# Side-chain edits in a minibinder against a Bacteroidota cytidine deaminase

This site on a Bacteroidota cytidine deaminase posed a mixed chemical problem. An N-terminal strand offered backbone hydrogen bonds, while nearby loops and helices interspersed hydrophobic surface with charged groups. A 67-residue minibinder had to accommodate both. All structures and binding effects described here were computed, not measured.

Target sequence: MQWNIPISKHLQHGELNLEDKALVDRAIADLPNAYAPYSNFRVSAAIRLDNGSILSGCNQENSSFPVGICAERVVLSAVHASHPGARVLSMAIVCNDGKEGPHEPTAPCGMCRQALSDQVSRQSTGMRLILSTINGPTWVLDEATDLLPFRFDFQQ

Starting binder: QEYITFVVIELGDKVYIYEKFGGKWSLLAKIDKEDFNKKKINYSDFLMPYEEISEEEFEKILKKIKQ

Computed backbone of the complex, before any changes:
């Protein structure tokens, strides 16, 4: 069984519309706040809410791996506490592994893909997903739940 | 047009989920076939870190299934 999920590929995030570019810029600016002493793999996630607010979060590693929290889950948890009932319209994710390029965008891990899918389900509206690098390509998915396509098959 | 590709393979009592992302194949998850069929996916079944595999290794896996 196979699925092909179309993506919109851009050479740089400067090619995005102004709102998406601003969201990626926010994620890049906050990337130094990541705590990744074990992997040196820093991730920043920025979201735009339906009220226009922008929130961000960065990954927090832990020596006991199950205690660690990905950037996506950090920012989504903050939404539920600070803006109850808000809808997340878009998320930009930026990664840096500390290595020299060229770099490609990195997909969320499976646990974070489930967290995105749950958020879309809870808010009953889609979420745009922007996967970017600091200085290179940016990939856009119209719907974040497309990263977990076998859930759609189970709903039928 | 660029794509993210997912391939789901049933082999023995397991279901394997492969992903092609950024030109690279990875094994994303191994799930018990019974749990997959019951729609009871445990998200700890996702591999961390992902197991990257070469195009050649992925093609070998596909050939075994055609038998």
């Amino acid at each position: 069984m196979q699925w092909n999920i179309p993506i919109s590929k851009h050479l740089q995030h400067g090619e995005l519309n102004l709102e998406d570019k601003a969201l990626v810029d926010r994620a890049i600016a906050d990337l130094p706040n990541a705590y990744a002493p074990y992997s040196n793999f820093r991730v920043s996630a920025a979201i735009r809410l339906d009220n226009g607010s922008i929130l961000s979060g960065c990954n927090q590693e832990n020596s006991s791996f199950p205690v660690g929290i990905c950037a996506e889950r950090v920012v989504l948890s903050a939404v539920h506490a600070s803006h109850p009932g808000a809808r997340v319209l878009s998320m930009a994710i930026v990664c840096n592994d500390g290595k020299e390029g060229p770099h490609e965008p990195t997909a969320p891990c499976g646990m974070c893909r489930q967290a995105l899918s749950d958020q879309v389900s809870r808010q009953s509206t889609g979420m745009r997903l922007i996967l970017s690098t600091i200085n290179g390509p940016t990939w856009v998915l119209d719907e974040a739940t497309d990263l977990l396509p076998f859930r759609f098959d189970f709903q039928q | 047009q660029e794509y993210i590709t997912f391939v789901v393979i049933e082999l023995g009592d397991k279901v394997y989920i492969y992903e092609k992302f950024g030109g690279k194949w990875s094994l994303l998850a191994k799930i018990d076939k019974e749990d997959f069929n019951k729609k009871k996916i445990n998200y700890s079944d996702f591999l961390m870190p992902y197991e990257e595999i070469s195009e050649e290794e992925f093609e070998k896996i596909l050939k075994k299934i055609k038998q």

Each round was compared with the baseline, the best design up to that point. Residues belong to the binder unless labelled as the target's.

## 1. F6->V + F36->G + Y50->K

F6, in the first strand, paired its backbone with target W3 and packed against target W3, I5, L147 and P149. Helix residue F36 had no stable contact, and loop residue Y50 hydrogen-bonded to the backbone of target P108 and G110. The variant ranked worse and could not be placed reliably. Valine may have underfilled the hydrophobic patch, or glycine loosened the helix.

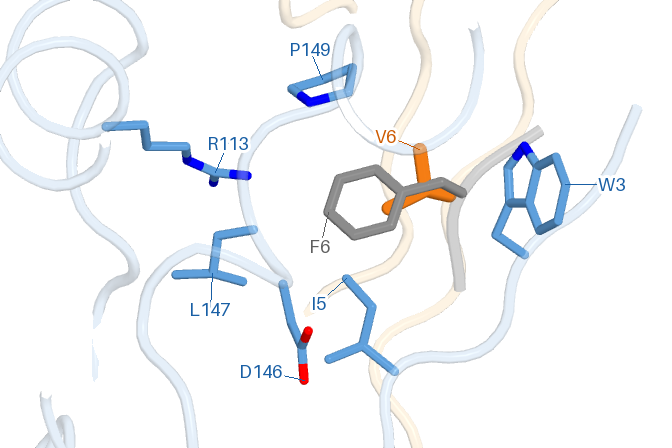
F6->V near target W3, I5, L147 and P149, with the old side chain gray, the new one orange and target residues blue. Throughout, dashed lines are the polar contacts of just the one model drawn; the text follows the consensus of the predictions, so the two can differ.

## 2. E2->D + L28->F

E2 paired its backbone with target I7 and touched target K9, while L28, in the third strand, grazed target R113. This design scored above the baseline and replaced it. D2 added a salt bridge to target K9, and F28 spread across target G110, R113, L148 and F150, although F46 lost target L148. Either the charge pair or the broader packing could explain the gain.

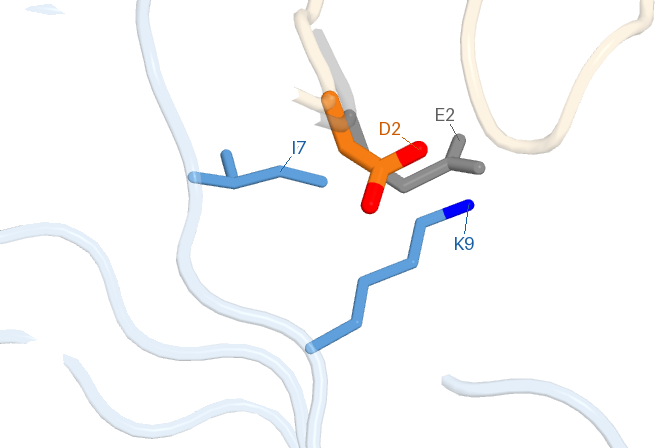
E2->D beside target I7 and K9.

## 3. Q1->Y + F28->Y + F36->Y

Q1 hydrogen-bonded to the backbone of target I7, F28 held its new patch, and F36 now touched target M1 and F154. The three tyrosines ranked worse, with no dependable binding geometry. Burying an unpaired hydroxyl is costly, but whether that happened here was unclear.

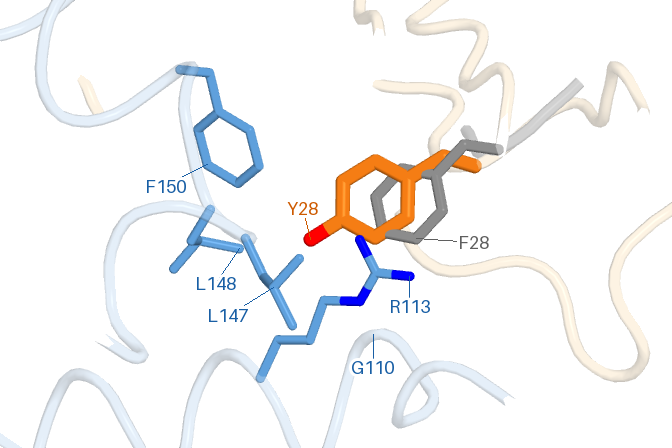
F28->Y near target G110, R113, L148 and F150.

## 4. F28->P + F46->M + L47->F

F28 covered the patch around target F150, loop residue F46 touched target G110, and L47 had no persistent partner. The ranking barely moved, and the baseline stayed. P28 lost the contacts, but F47 reached target R113 and F150, and M46 touched target F150 and made a backbone hydrogen bond to target G110. The loop may have compensated for the missing ring.

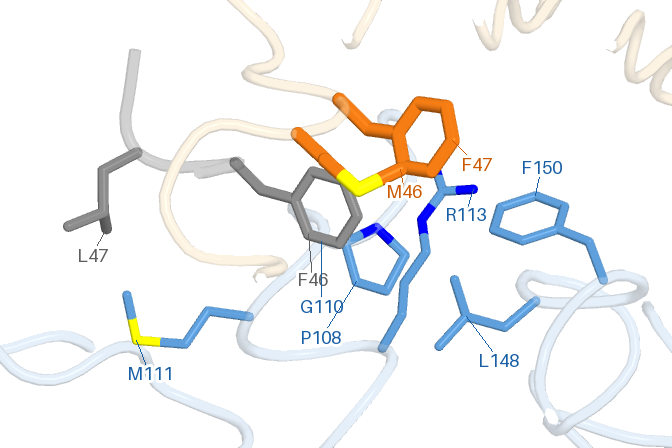
F46->M + L47->F near target G110, R113 and F150.

## 5. G22->L + I41->V

In two binder loops, G22 skimmed target W139 and I41 lay against target F154. The variant scored level with the baseline and was set aside. L22 packed against target E104, P105 and W139, and V41 against target F152. Losses at D2 and I4 may have offset the added packing.

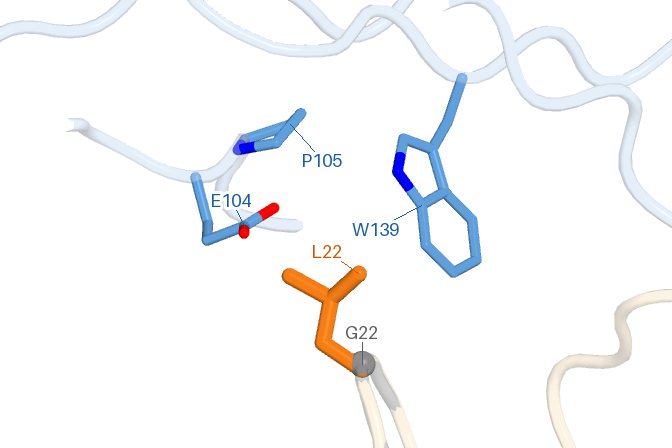
G22->L beside target E104, P105 and W139.

## 6. V7->R + Y43->W + F46->Y

V7 contacted target Q2, Y43 brushed target M111, and F46 rested on target G110. Predicted affinity was essentially unchanged, so the edits were dropped. R7 kept its partner, Y46 made a backbone hydrogen bond to target G110, and W43 hydrogen-bonded to target Q114 while covering target L148 and F150. Why these additions brought no gain was not evident.

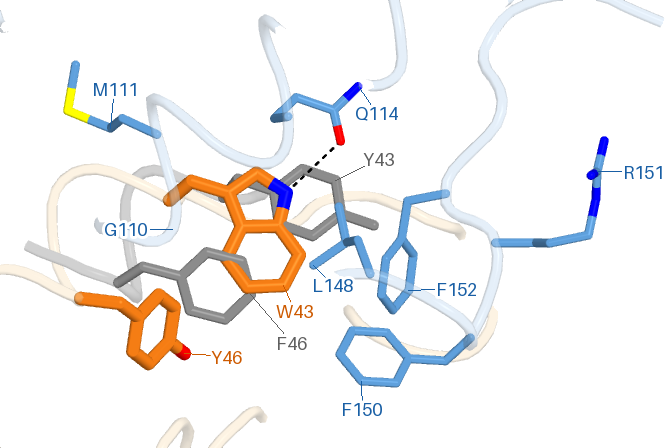
Y43->W + F46->Y near target G110, Q114, L148 and F150.

## 7. Y50->F

In this baseline, Y50 made only a glancing contact with target G110. Removing its hydroxyl left the ranking about the same, and the baseline stood. F50 packed against target C109 and R113, suggesting that the ring alone sufficed.

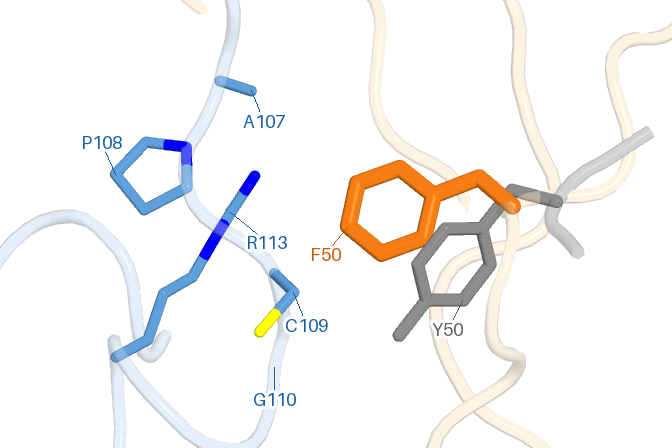
Y50->F near target C109, G110 and R113.

## 8. E19->R + Y43->L

E19, in the second strand, formed a salt bridge with target R113, and Y43 lightly touched target M111. The pair scored far below the baseline and yielded no credible pose. Replacing an attractive charge pair with two arginines was the likeliest cause, although it was not tested separately.

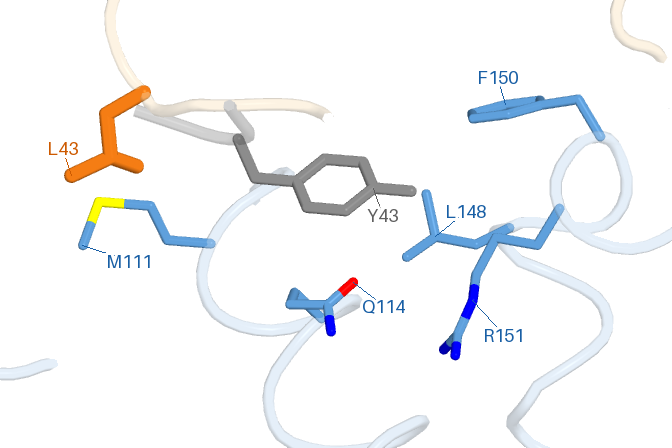
Y43->L near target M111 and Q114, with the variant overlaid on the earlier design's pose.

## 9. F6->L + Y43->E + Y50->F

F6 sat among target W3, I5, L147, P149 and F150, while Y43 and Y50 made only marginal contacts. The combination was expected to enhance affinity and became the baseline. L6 kept the strand pairing and all of that packing except target F150, E43 met target M111, and F50 met target C109. I4 also gained target I5 and L147, perhaps because leucine let the strand settle closer. Since Y50->F alone had been neutral, the other edits were likelier contributors.

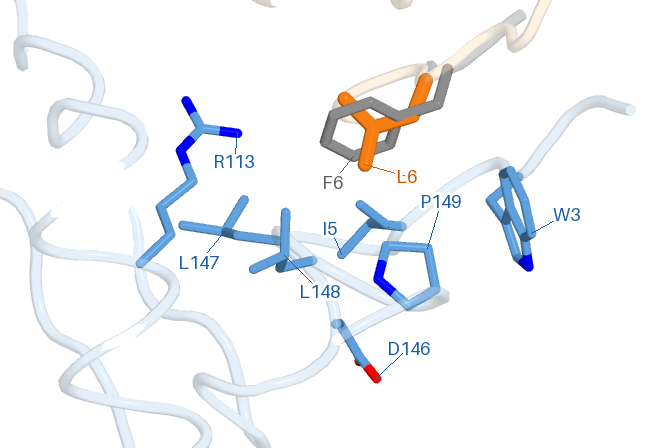
F6->L among target W3, I5, L147 and P149.

## 10. F21->K + F28->R + F46->Y

F21, in the second strand, lay against target P105, T106, A107, L131 and W139. F28 touched target G110 and R113, and F46 touched target G110 and M111. The result ranked far worse. K21 hydrogen-bonded to the backbone of target P105 but packed only against target W139. R28 hydrogen-bonded to the backbone of target P108 but sat near the like charge of target R113, and Y46 kept its contacts. Lost burial and repulsion probably outweighed the new bonds.

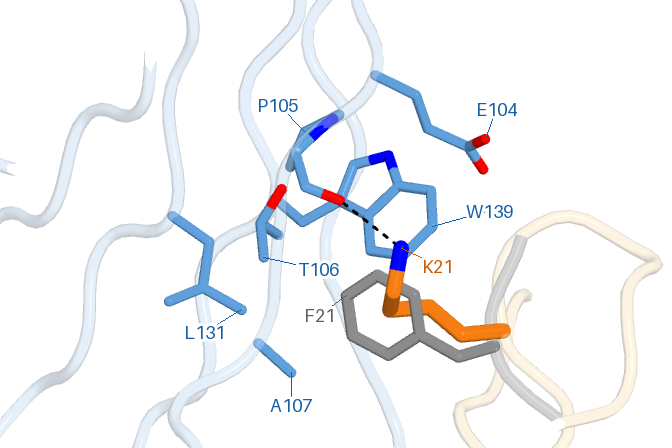
F21->K near target P105, A107, L131 and W139.

## 11. Y3->D

Y3 lay along target N4, I5 and P6. This single edit scored below the baseline. D3 retained only target I5, and neighbouring D2 lost its backbone pairing with target I7. The ring apparently helped hold the end of the strand in place.

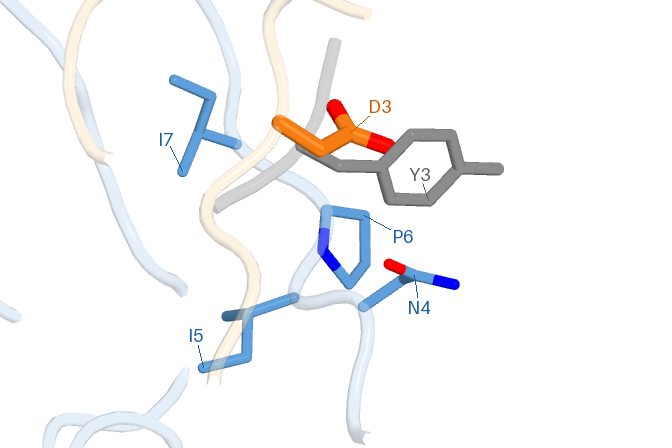
Y3->D beside target N4, I5, P6 and I7.

## 12. T5->V + D35->E

T5 touched target Q2 and hydrogen-bonded to target N4, whereas helix residue D35 had no lasting contact. The variant ranked alongside the baseline and was not kept. V5 preserved the packing without the hydrogen bond, and E35 stayed unengaged, so that bond seemed to contribute little.

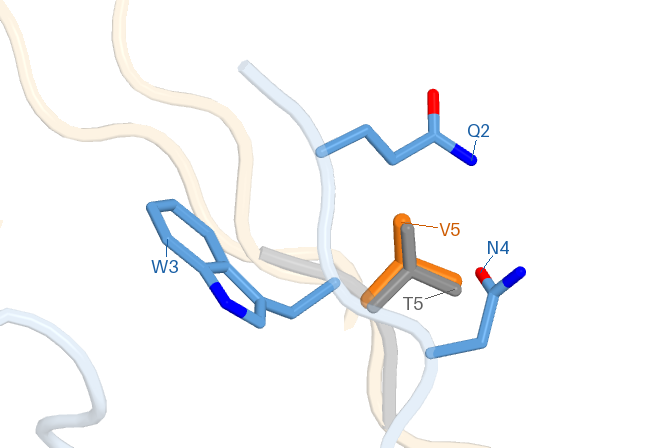
T5->V beside target Q2 and N4.

## 13. V8->P

V8, in the first strand, made a backbone hydrogen bond to target M1 and packed against target M1, W3 and F150. Proline ranked better and was carried forward. Lacking an amide hydrogen, P8 gave up the bond, yet still packed against target M1 and W3. F28, I31 and I41 all gained contact with target F150, so the stiffer backbone may have favored a better seating around that ring.

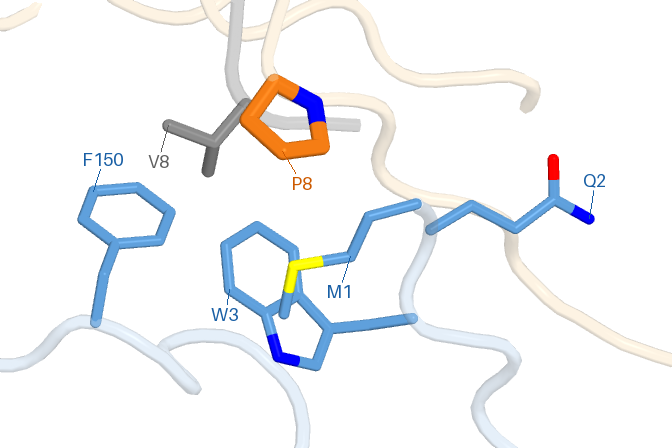
V8->P near target M1, W3 and F150.

## 14. F21->M + F36->L

F21 filled its pocket beside target W139, and F36 now touched target F150. The edits were expected to reduce affinity. L36 kept its contact, but M21 no longer reached target P105 or L131, and I4 lost target L141. A flexible chain probably filled the pocket less well than a flat ring.

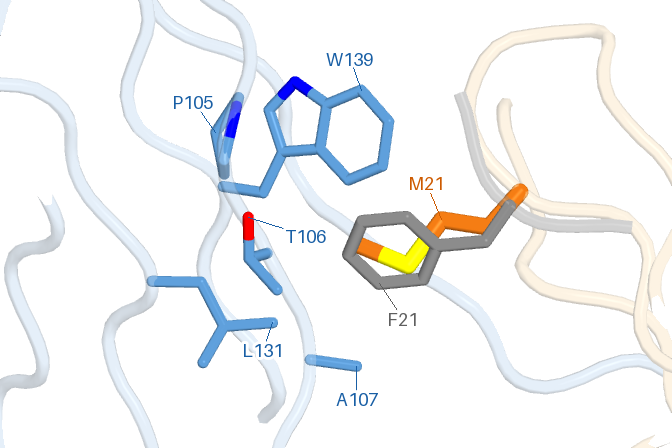
F21->M near target P105, L131 and W139.

## 15. Q1->L + E19->M + F21->T

Q1 bonded to the backbone of target I7, E19 paired with target R113, and F21 occupied its pocket. The design scored far below the baseline. L1 disengaged, M19 only grazed target R113, and T21 retained just target W139. A regained salt bridge between D2 and target K9 evidently could not cover these losses.

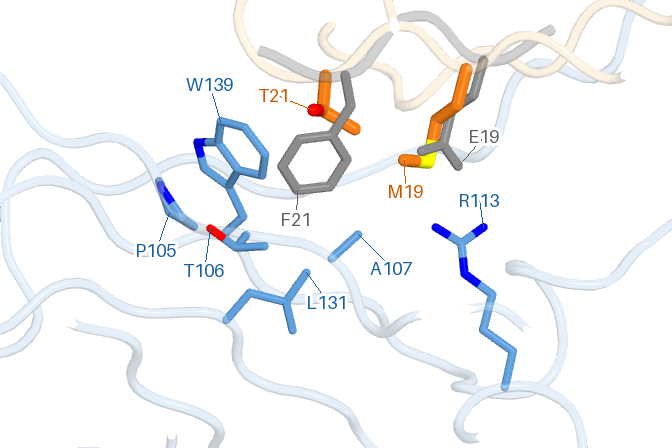
F21->T + E19->M near target P105, R113, L131 and W139.

## 16. L6->Y + E43->L

L6 packed against target W3, I5 and P149, and E43 against target M111. The variant ranked worse. L43 kept its contact, and Y6 added hydrogen bonds to target R113 and the backbone of target L147. However, I4 lost target I5 and L147, and T5 lost target Q2. The larger ring may have displaced its neighbours, though losing the acid at position 43 could also have mattered.

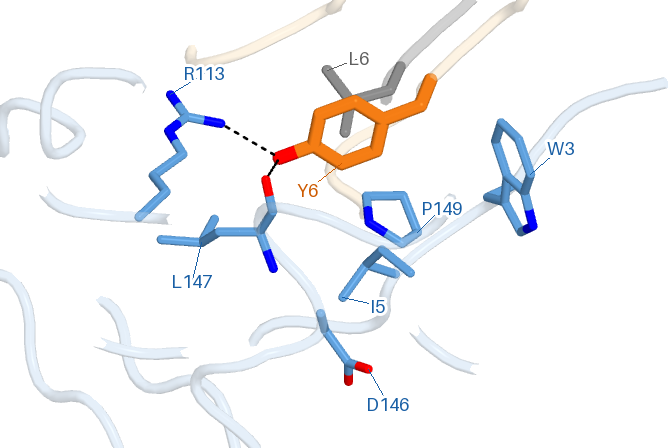
L6->Y among target W3, I5, R113 and L147.

## 17. M48->D + I65->A

Loop residue M48 touched target C109, while I65, in the second helix, had no stable target contact. The pair scored above the baseline and was adopted. Neither new residue engaged the target consistently, so the contacts did not explain the gain.

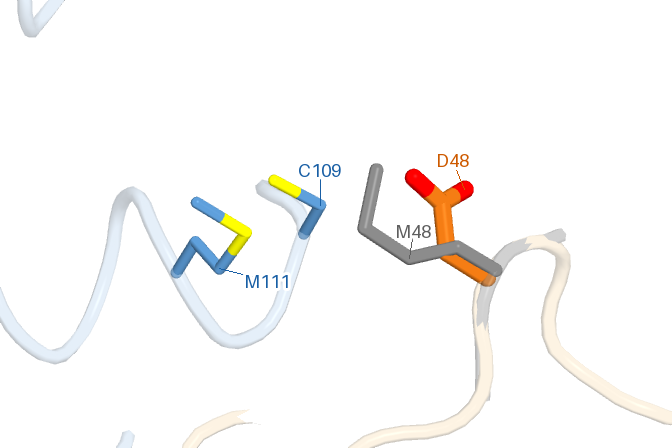
M48->D near target C109 and M111.

## 18. D2->N + G22->N

D2 paired with target I7 and lay against target K9, and G22 skirted target E104 and W139. Predicted affinity was reduced. N22 hydrogen-bonded to target E104, but N2 lost target K9, and Q1 lost its bond to target I7. Removing the negative charge may have loosened the binder's N-terminus.

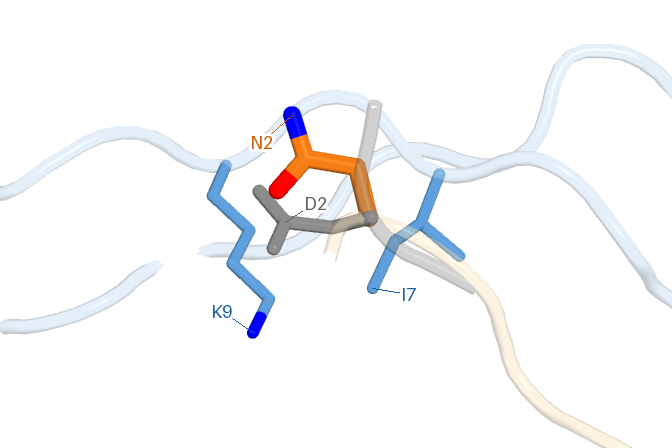
D2->N beside target I7 and K9.

## 19. I4->V + V7->L + F46->Y

I4 paired with target I5 and packed against target I5, I7, L141 and L147. V7 brushed target M1 and Q2, and F46 covered target G110, M111 and L148. The variant ranked far worse. V4 kept the pairing but packed only against target L147, and L7 touched target Q2. Y46 exchanged target L148 for a hydrogen bond to target Q114, while I31 and I41 lost target F150. Thinner packing at both patches was a plausible cause.

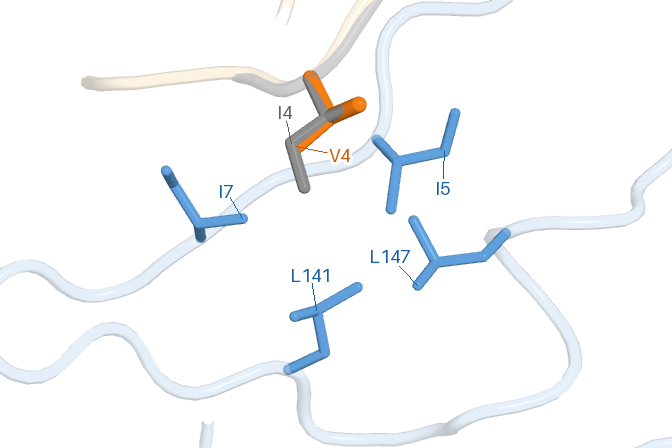
I4->V among target I5, I7, L141 and L147.

## Resulting design and target preferences

The best design came from round 17 and carried E2->D + F6->L + V8->P + L28->F + Y43->E + M48->D + Y50->F + I65->A. It ranked far better than the start, with a confidently predicted interface.

Final binder: QDYITLVPIELGDKVYIYEKFGGKWSLFAKIDKEDFNKKKINESDFLDPFEEISEEEFEKILKKAKQ

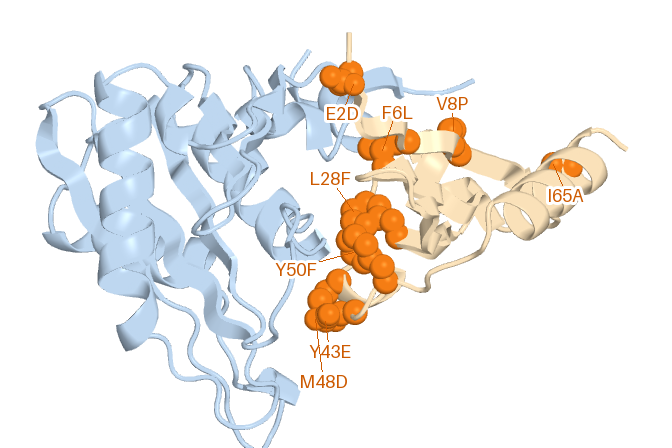
The final complex, with the target pale blue, the binder pale orange and side chains that differ from the start as orange spheres.

The predictions favored a strand paired with the target's N-terminus, with an acid at position 2 near target K9, tyrosine at 3, isoleucine at 4, leucine at 6 and proline at 8. They also favored glutamate at 19 opposite target R113, phenylalanine at 21 beside target W139, and hydrophobic cover of target L148 and F150 from F28, I31, F36, I41 and F46. Only the preferences at positions 3 and 8 rested on single edits.

The changes to avoid were those that accompanied poorer rankings: positive charge near target R113, loss of the ring at 3 or 21, a shorter side chain at 4, and valine or tyrosine at 6. Extra hydrogen bonds did not rescue variants that gave up hydrophobic packing.